# Binding an acidic loop on a NifB/NifX family protein

Target, a NifB/NifX family molybdenum-iron cluster-binding protein: MMSSPDAQQIHSLQLATGERLVAVATKGNVQIDQHFGHADDFKIYAVGSNGVRYIETRVVEHYCQGGYGDEDTWAIILRALADCSALFVARIGDGPRAKLTAAGIRPIDDYPFEAIEEAIAAWHQQVATA

Starting design, an 81-residue minibinder: SSVELQLKSVVRQVERAIRIFRKARKNAKTKDERKEVREKVLKEYKRLKARYDELKKQDPSQVELIDKVRRLLKKLFDIAN

The two are predicted to dock like this:
Amino acid sequence: MMSSPDAQQIHSLQLATGERLVAVATKGNVQIDQHFGHADDFKIYAVGSNGVRYIETRVVEHYCQGGYGDEDTWAIILRALADCSALFVARIGDGPRAKLTAAGIRPIDDYPFEAIEEAIAAWHQQVATA
Amino acid sequence: SSVELQLKSVVRQVERAIRIFRKARKNAKTKDERKEVREKVLKEYKRLKARYDELKKQDPSQVELIDKVRRLLKKLFDIAN
Repeated sequence: MMSSPDAQQIHSLQLATGERLVAVATKGNVQIDQHFGHADDFKIYAVGSNGVRYIETRVVEHYCQGGYGDEDTWAIILRALADCSALFVARIGDGPRAKLTAAGIRPIDDYPFEAIEEAIAAWHQQVATA
Repeated sequence: SSVELQLKSVVRQVERAIRIFRKARKNAKTKDERKEVREKVLKEYKRLKARYDELKKQDPSQVELIDKVRRLLKKLFDIAN
């Protein structure tokens, strides 16, 4: 039987009480500055009552011909965002917005070119008081 | 305070820009005219965004006015797209 505290510590950090994972389309790690369709990666943050903290960067690549075996670009993107509640982008079209929403990922385009951590905190406060 | 008044001025400027450019976009009939409107909107957006950023830096406690300007700037940005 597994008794490793490392596995439970990792799981607890990912599931800290009240925290949510959100993704951000950004090139500069400063502002929400990328259109959804032009993003090469997403920066993942956790947000909760204790603030906003950077977690990791998840790379997604764009290919004209499909670049990940038999999977299309959408499967790669949705897999990369599977544990995220929201995706912050500077701009997103209606089609991609609908696909993300159907997958349970809320597209947020209300904070174009705002500082990443400030935007996430402001959004979190709004959903907490709704 | 001076930052509060200046943020209120930015609100009025963004609101005016939105009205002007929505009308200009509606009246643009050719691809060249639509491109020209887009470029003018983005130029004004960048100017007002820069002013907003400076004021927010000077007094971040103006939470309601900062949020109002942000929402208006988003609307202005959307006219270009």

The site centres on a target loop running from D109 to E114. Its ends are acidic (D109, D110 and E114), while Y111, P112 and F113 offer ring surfaces in between. The target's R91, in another loop, and E118, in a helix, add further charges. The binder meets this surface with Y45, K49, Y52, D53 and K56 from helix 2, with R70, K74 and F77 from helix 3, and with N81 in its terminal loop.

All structures and binding effects described here come from computation, and none has been measured. Each candidate is made from the parent, the best design at that point, and compared with it.

## Helix 3 and the binder's tail

N81D is predicted to strengthen binding. The binder's terminal asparagine hydrogen-bonds to target R91, whereas aspartate, nearly the same shape but negative, forms a salt bridge with it. The backbone of binder F77 also gains a hydrogen bond to R91, suggesting that the charge pair helps position the arginine. This candidate becomes the parent.

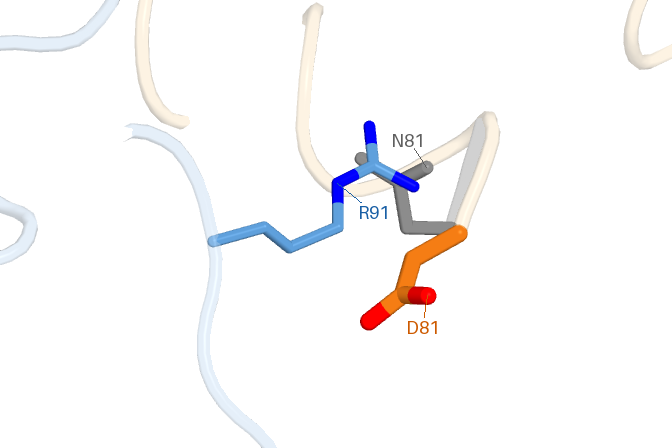
N81D beside target R91, with the old side chain in gray, the new one in orange and the target in blue. Each close-up shows one of several predicted models, with close polar atoms joined by dashes; some don't hold up in repeat predictions, and the text doesn't count them.

F77I underperforms badly in silico. In the parent, this helix 3 phenylalanine lies against target R91, P112 and F113; with isoleucine, the binder cannot be placed reliably. Both residues are hydrophobic, so the reach and flat shape of the ring probably matter. F77 stays.

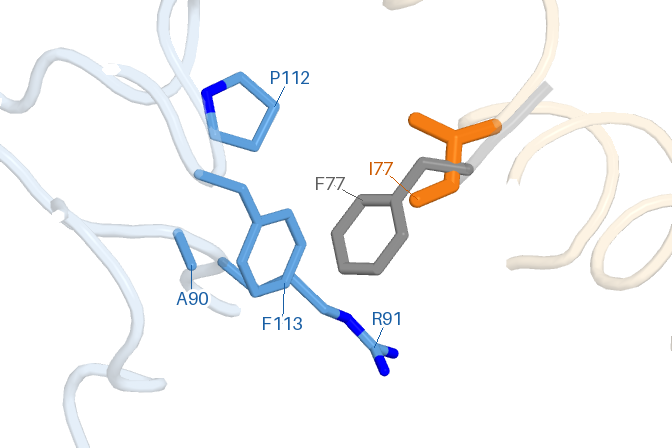
F77I with target A90, R91, P112 and F113.

R70Y + K74H is predicted to weaken binding greatly. Binder R70 hydrogen-bonds to the backbone of target D110 and touches Y111 and E114, while binder K74 forms a salt bridge with target D109 and lies along D110 and P112. The candidate has no dependable bound model. Removing positive charge opposite an acidic loop is a plausible cause, though this pair cannot apportion the blame. Neither substitution is kept.

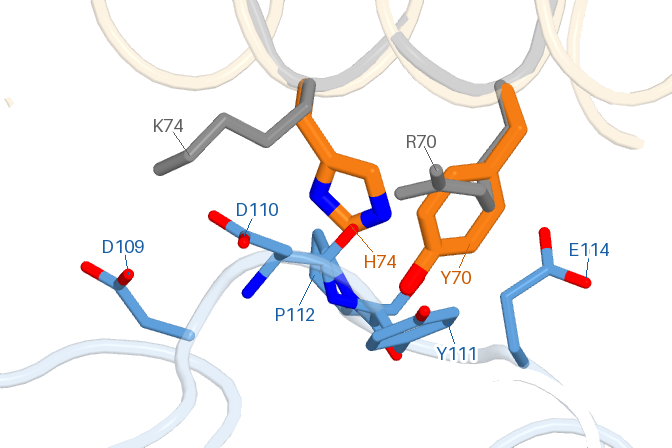
R70Y + K74H overlaid on the parent's pose, with target D109, D110, Y111, P112 and E114.

R70K underperforms the parent by a wide margin in silico and is dropped. Lysine preserves the charge, yet the binding arrangement becomes uncertain. Arginine's longer reach and flat guanidinium group may be needed to meet the backbone of target D110 while resting against Y111.

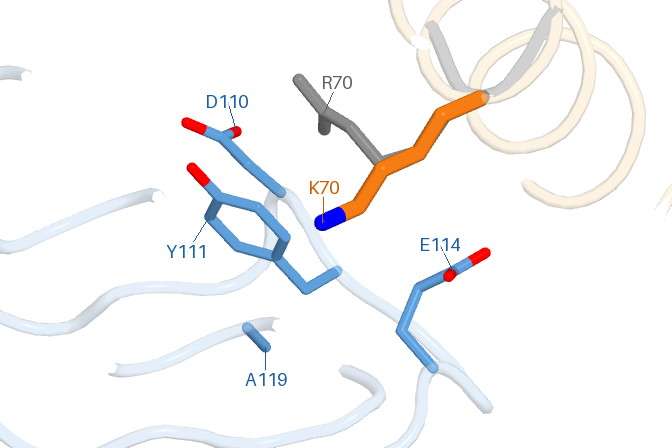
R70K overlaid on the parent's pose, with target D110, Y111, E114 and A119.

## Charged contacts around the central rings

K56Y + D81Y is predicted to weaken binding sharply. The parent has salt bridges from K56, on helix 2, to target E114 and E118, and from D81 to target R91. Neutral tyrosines cannot supply these, which may explain why no convincing complex emerges. The parent is unchanged.

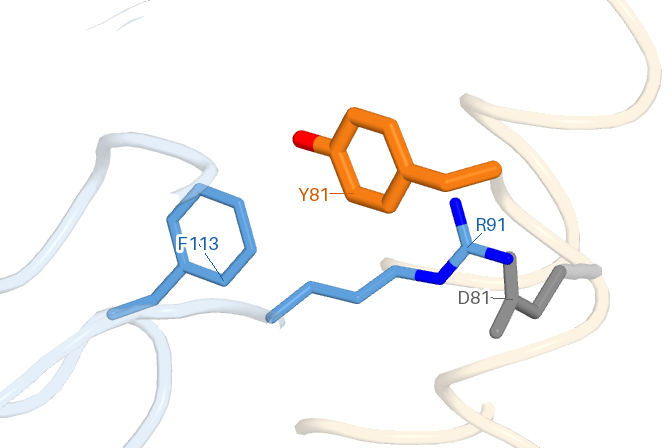
The D81Y substitution with target R91 and F113.

F77E + D81L also underperforms heavily in silico and is set aside. Glutamate puts a charge where the binder's ring covered target P112 and F113, and leucine removes the tail's charge opposite target R91. The binder's placement is too uncertain to read new contacts from it.

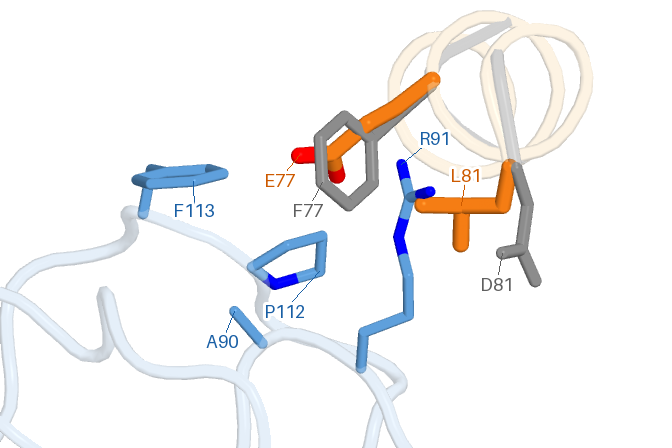
F77E + D81L overlaid on the parent's pose, with target A90, R91, P112 and F113.

With R70Y alone, binding is predicted to be far weaker, so this substitution is damaging even without K74H. Again the model settles on no reliable arrangement. An aromatic ring appears no better than lysine at replacing arginine's contacts with target D110, Y111 and E114, and R70 is retained.

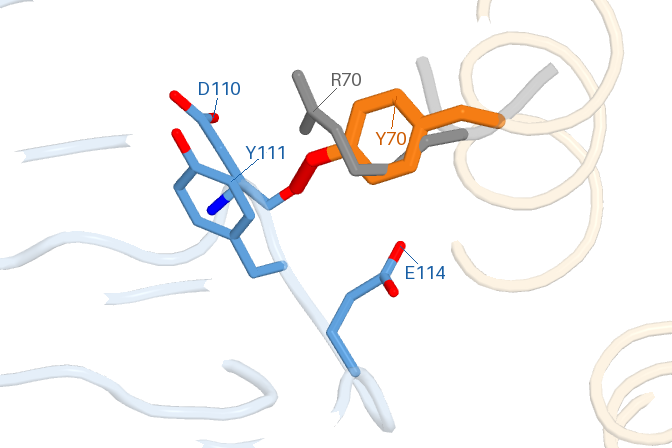
R70Y with target D110, Y111 and E114.

D81L underperforms in silico and is not kept. Leucine still touches target R91, but the salt bridge disappears, as does the hydrogen bond between R91 and the backbone of binder F77. The loss is milder than with F77E + D81L, which implies that the glutamate added harm in that pair.

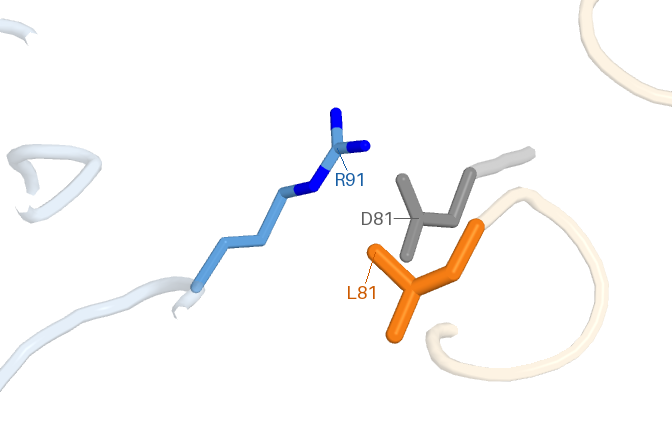
D81L beside target R91.

## Helix 2 and the target's glutamates

K56I is predicted to weaken binding severely. A short, branched hydrocarbon cannot reproduce the lysine's salt bridges to target E114 and E118, and the complex is no longer modelled with confidence. This part of helix 2 seems to need a positive charge on a long side chain. K56 remains.

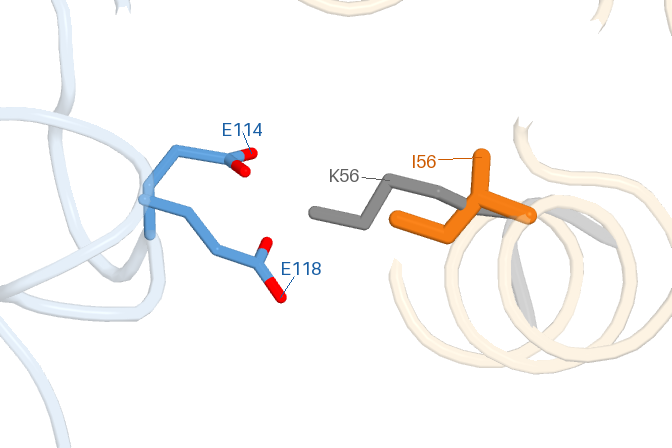
K56I overlaid on the parent's pose, with target E114 and E118.

Y52R outperforms the parent in silico by a large margin. Tyrosine leans on target E114 and hydrogen-bonds to it, whereas arginine forms a salt bridge. The neighbours adjust too: binder D53 no longer sits close to the like-charged E114, and binder K56 gives up E114 while keeping E118. The gain probably reflects better charge matching, with each glutamate now having its own positive partner. The new parent carries Y52R + N81D.

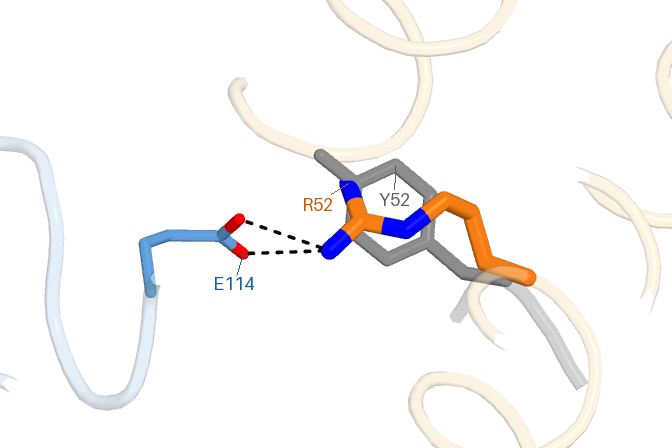
Y52R beside target E114.

## The patch formed by R91, P112 and F113 of the target

D81Q is predicted to weaken binding. Glutamine in the binder's tail touches target R91 and hydrogen-bonds to it, but the salt bridge is gone, and binder F77 loses both its backbone hydrogen bond and its packing with R91. Asparagine, leucine and glutamine each rank below aspartate, which points to negative charge as the useful property. D81 stays.

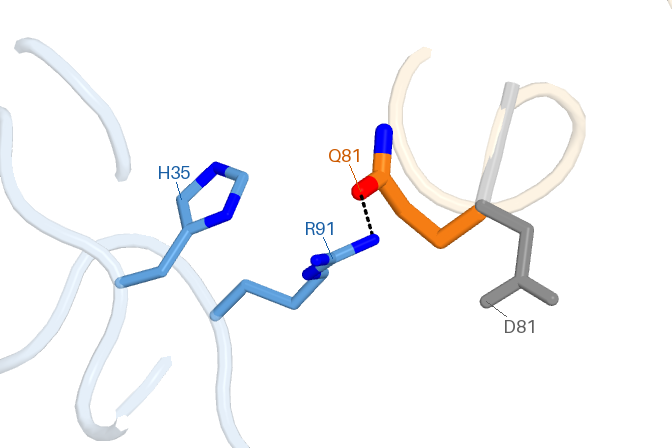
D81Q with target H35 and R91.

Y45F + K46F outperforms in silico. On helix 2, the parent's Y45 touches target F113 and hydrogen-bonds to the backbone of P112; F45 gives up that bond but lies against both residues. Binder K46 has no lasting contact with the target, whereas F46 reaches F113. Fuller nonpolar cover of the target's rings is a likely explanation, although neither substitution can be credited separately. Both pass into the parent.

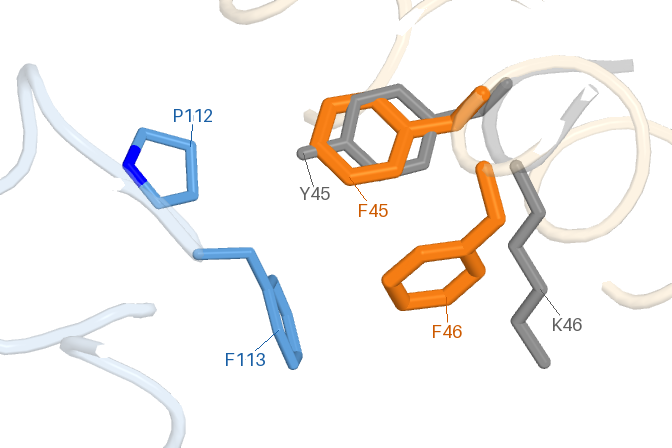
Y45F + K46F with target P112 and F113.

For R52A + F77I, the prediction is much weaker binding, and the parent stands. Alanine loses the salt bridge to target E114, and a new one from binder K49 to E114 evidently does not rescue the design. Isoleucine still touches target R91, P112 and F113 but lacks the backbone hydrogen bond to R91. Earlier results at these positions suggest that both substitutions could contribute.

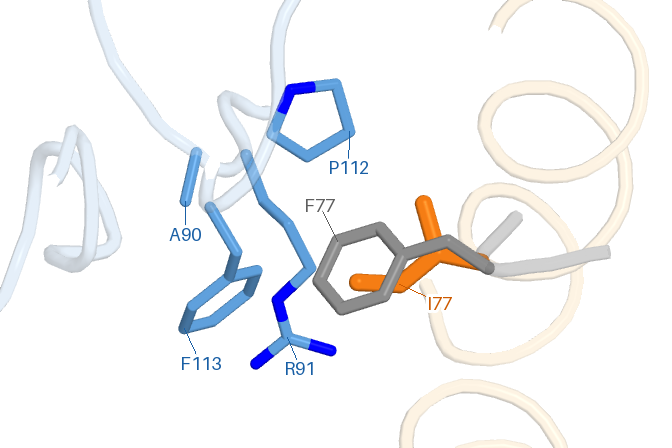
The F77I substitution with target A90, R91, P112 and F113.

F77D + D81Y underperforms greatly in silico and is discarded. The salt bridge to target R91 moves from binder position 81 to 77, while the new tyrosine simply rests against the arginine. Position 77 no longer touches target P112 or F113, so the relocated charge pair seems a poor exchange for the ring.

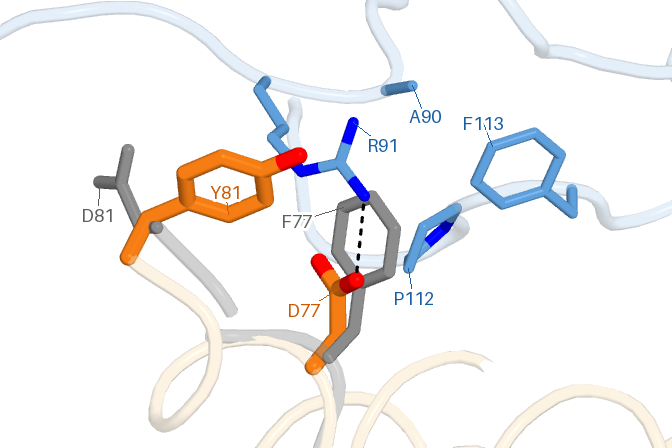
F77D + D81Y with target A90, R91, P112 and F113.

F77D by itself is predicted to weaken binding drastically. Aspartate keeps the backbone hydrogen bond to target R91, adds a salt bridge with it and still touches P112, but loses F113. Even a well-paired charge apparently cannot replace a broad nonpolar surface here, perhaps partly because burying a carboxylate strips away its water. The parent keeps F77.

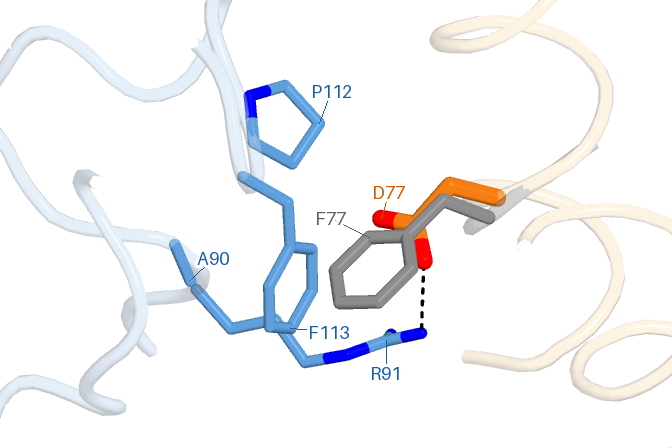
F77D with target A90, R91, P112 and F113.

K49I + F77L underperforms in silico and is not adopted. On helix 2, isoleucine stays against target F113 but loses the lysine's hydrogen bond to that residue's backbone and its contact with E114. Leucine at binder position 77 touches target R91 and P112, without reaching F113 or keeping the backbone hydrogen bond to R91. Packing also lapses between binder K74 and target D110, and between binder D81 and target R91. The cost cannot be assigned to either substitution alone.

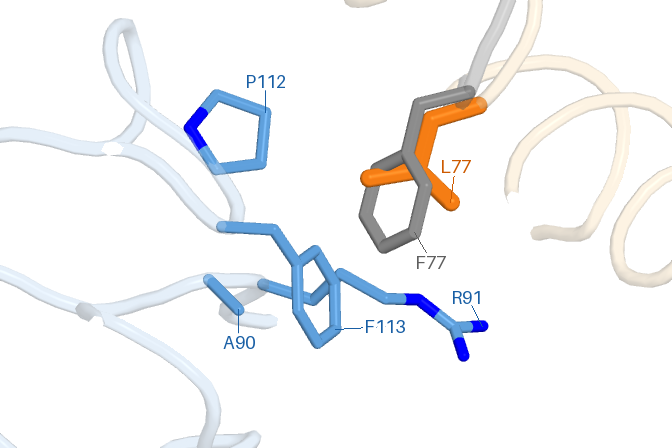
The F77L substitution with target A90, R91, P112 and F113.

## The whole interface

The best design of the series carries Y45F + K46F + Y52R + N81D. It far outperforms the starting design in silico, and its interface is modelled with confidence.

Final design: SSVELQLKSVVRQVERAIRIFRKARKNAKTKDERKEVREKVLKEFFRLKARRDELKKQDPSQVELIDKVRRLLKKLFDIAD

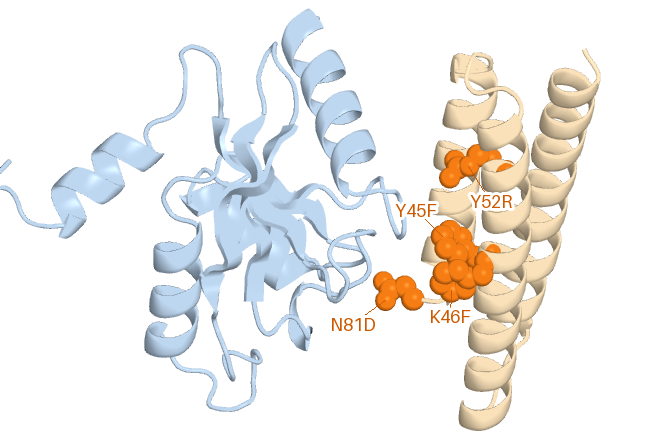
The final complex, with the target in pale blue, the binder in pale orange and the side chains that differ from the start as orange spheres.

The predictions favor a binder that covers the target's central rings and complements the charges around them. Phenylalanine at binder position 77 spans target R91, P112 and F113, and phenylalanines at 45 and 46, favored as a pair, extend that cover. Long positive side chains suit the acidic residues, with binder R52 facing target E114 and binder K56 facing target E118. Position 70 favors arginine in particular, directed at the backbone of target D110, while the tail favors aspartate at 81 opposite target R91. Binder K49 and K74 add contacts to the target's F113 backbone and D109 respectively, though neither is tested alone.

The changes to avoid, according to these predictions, are aliphatic or acidic residues in place of F77, lysine or tyrosine in place of R70, and neutral side chains at the salt-bridging positions 52, 56 and 81.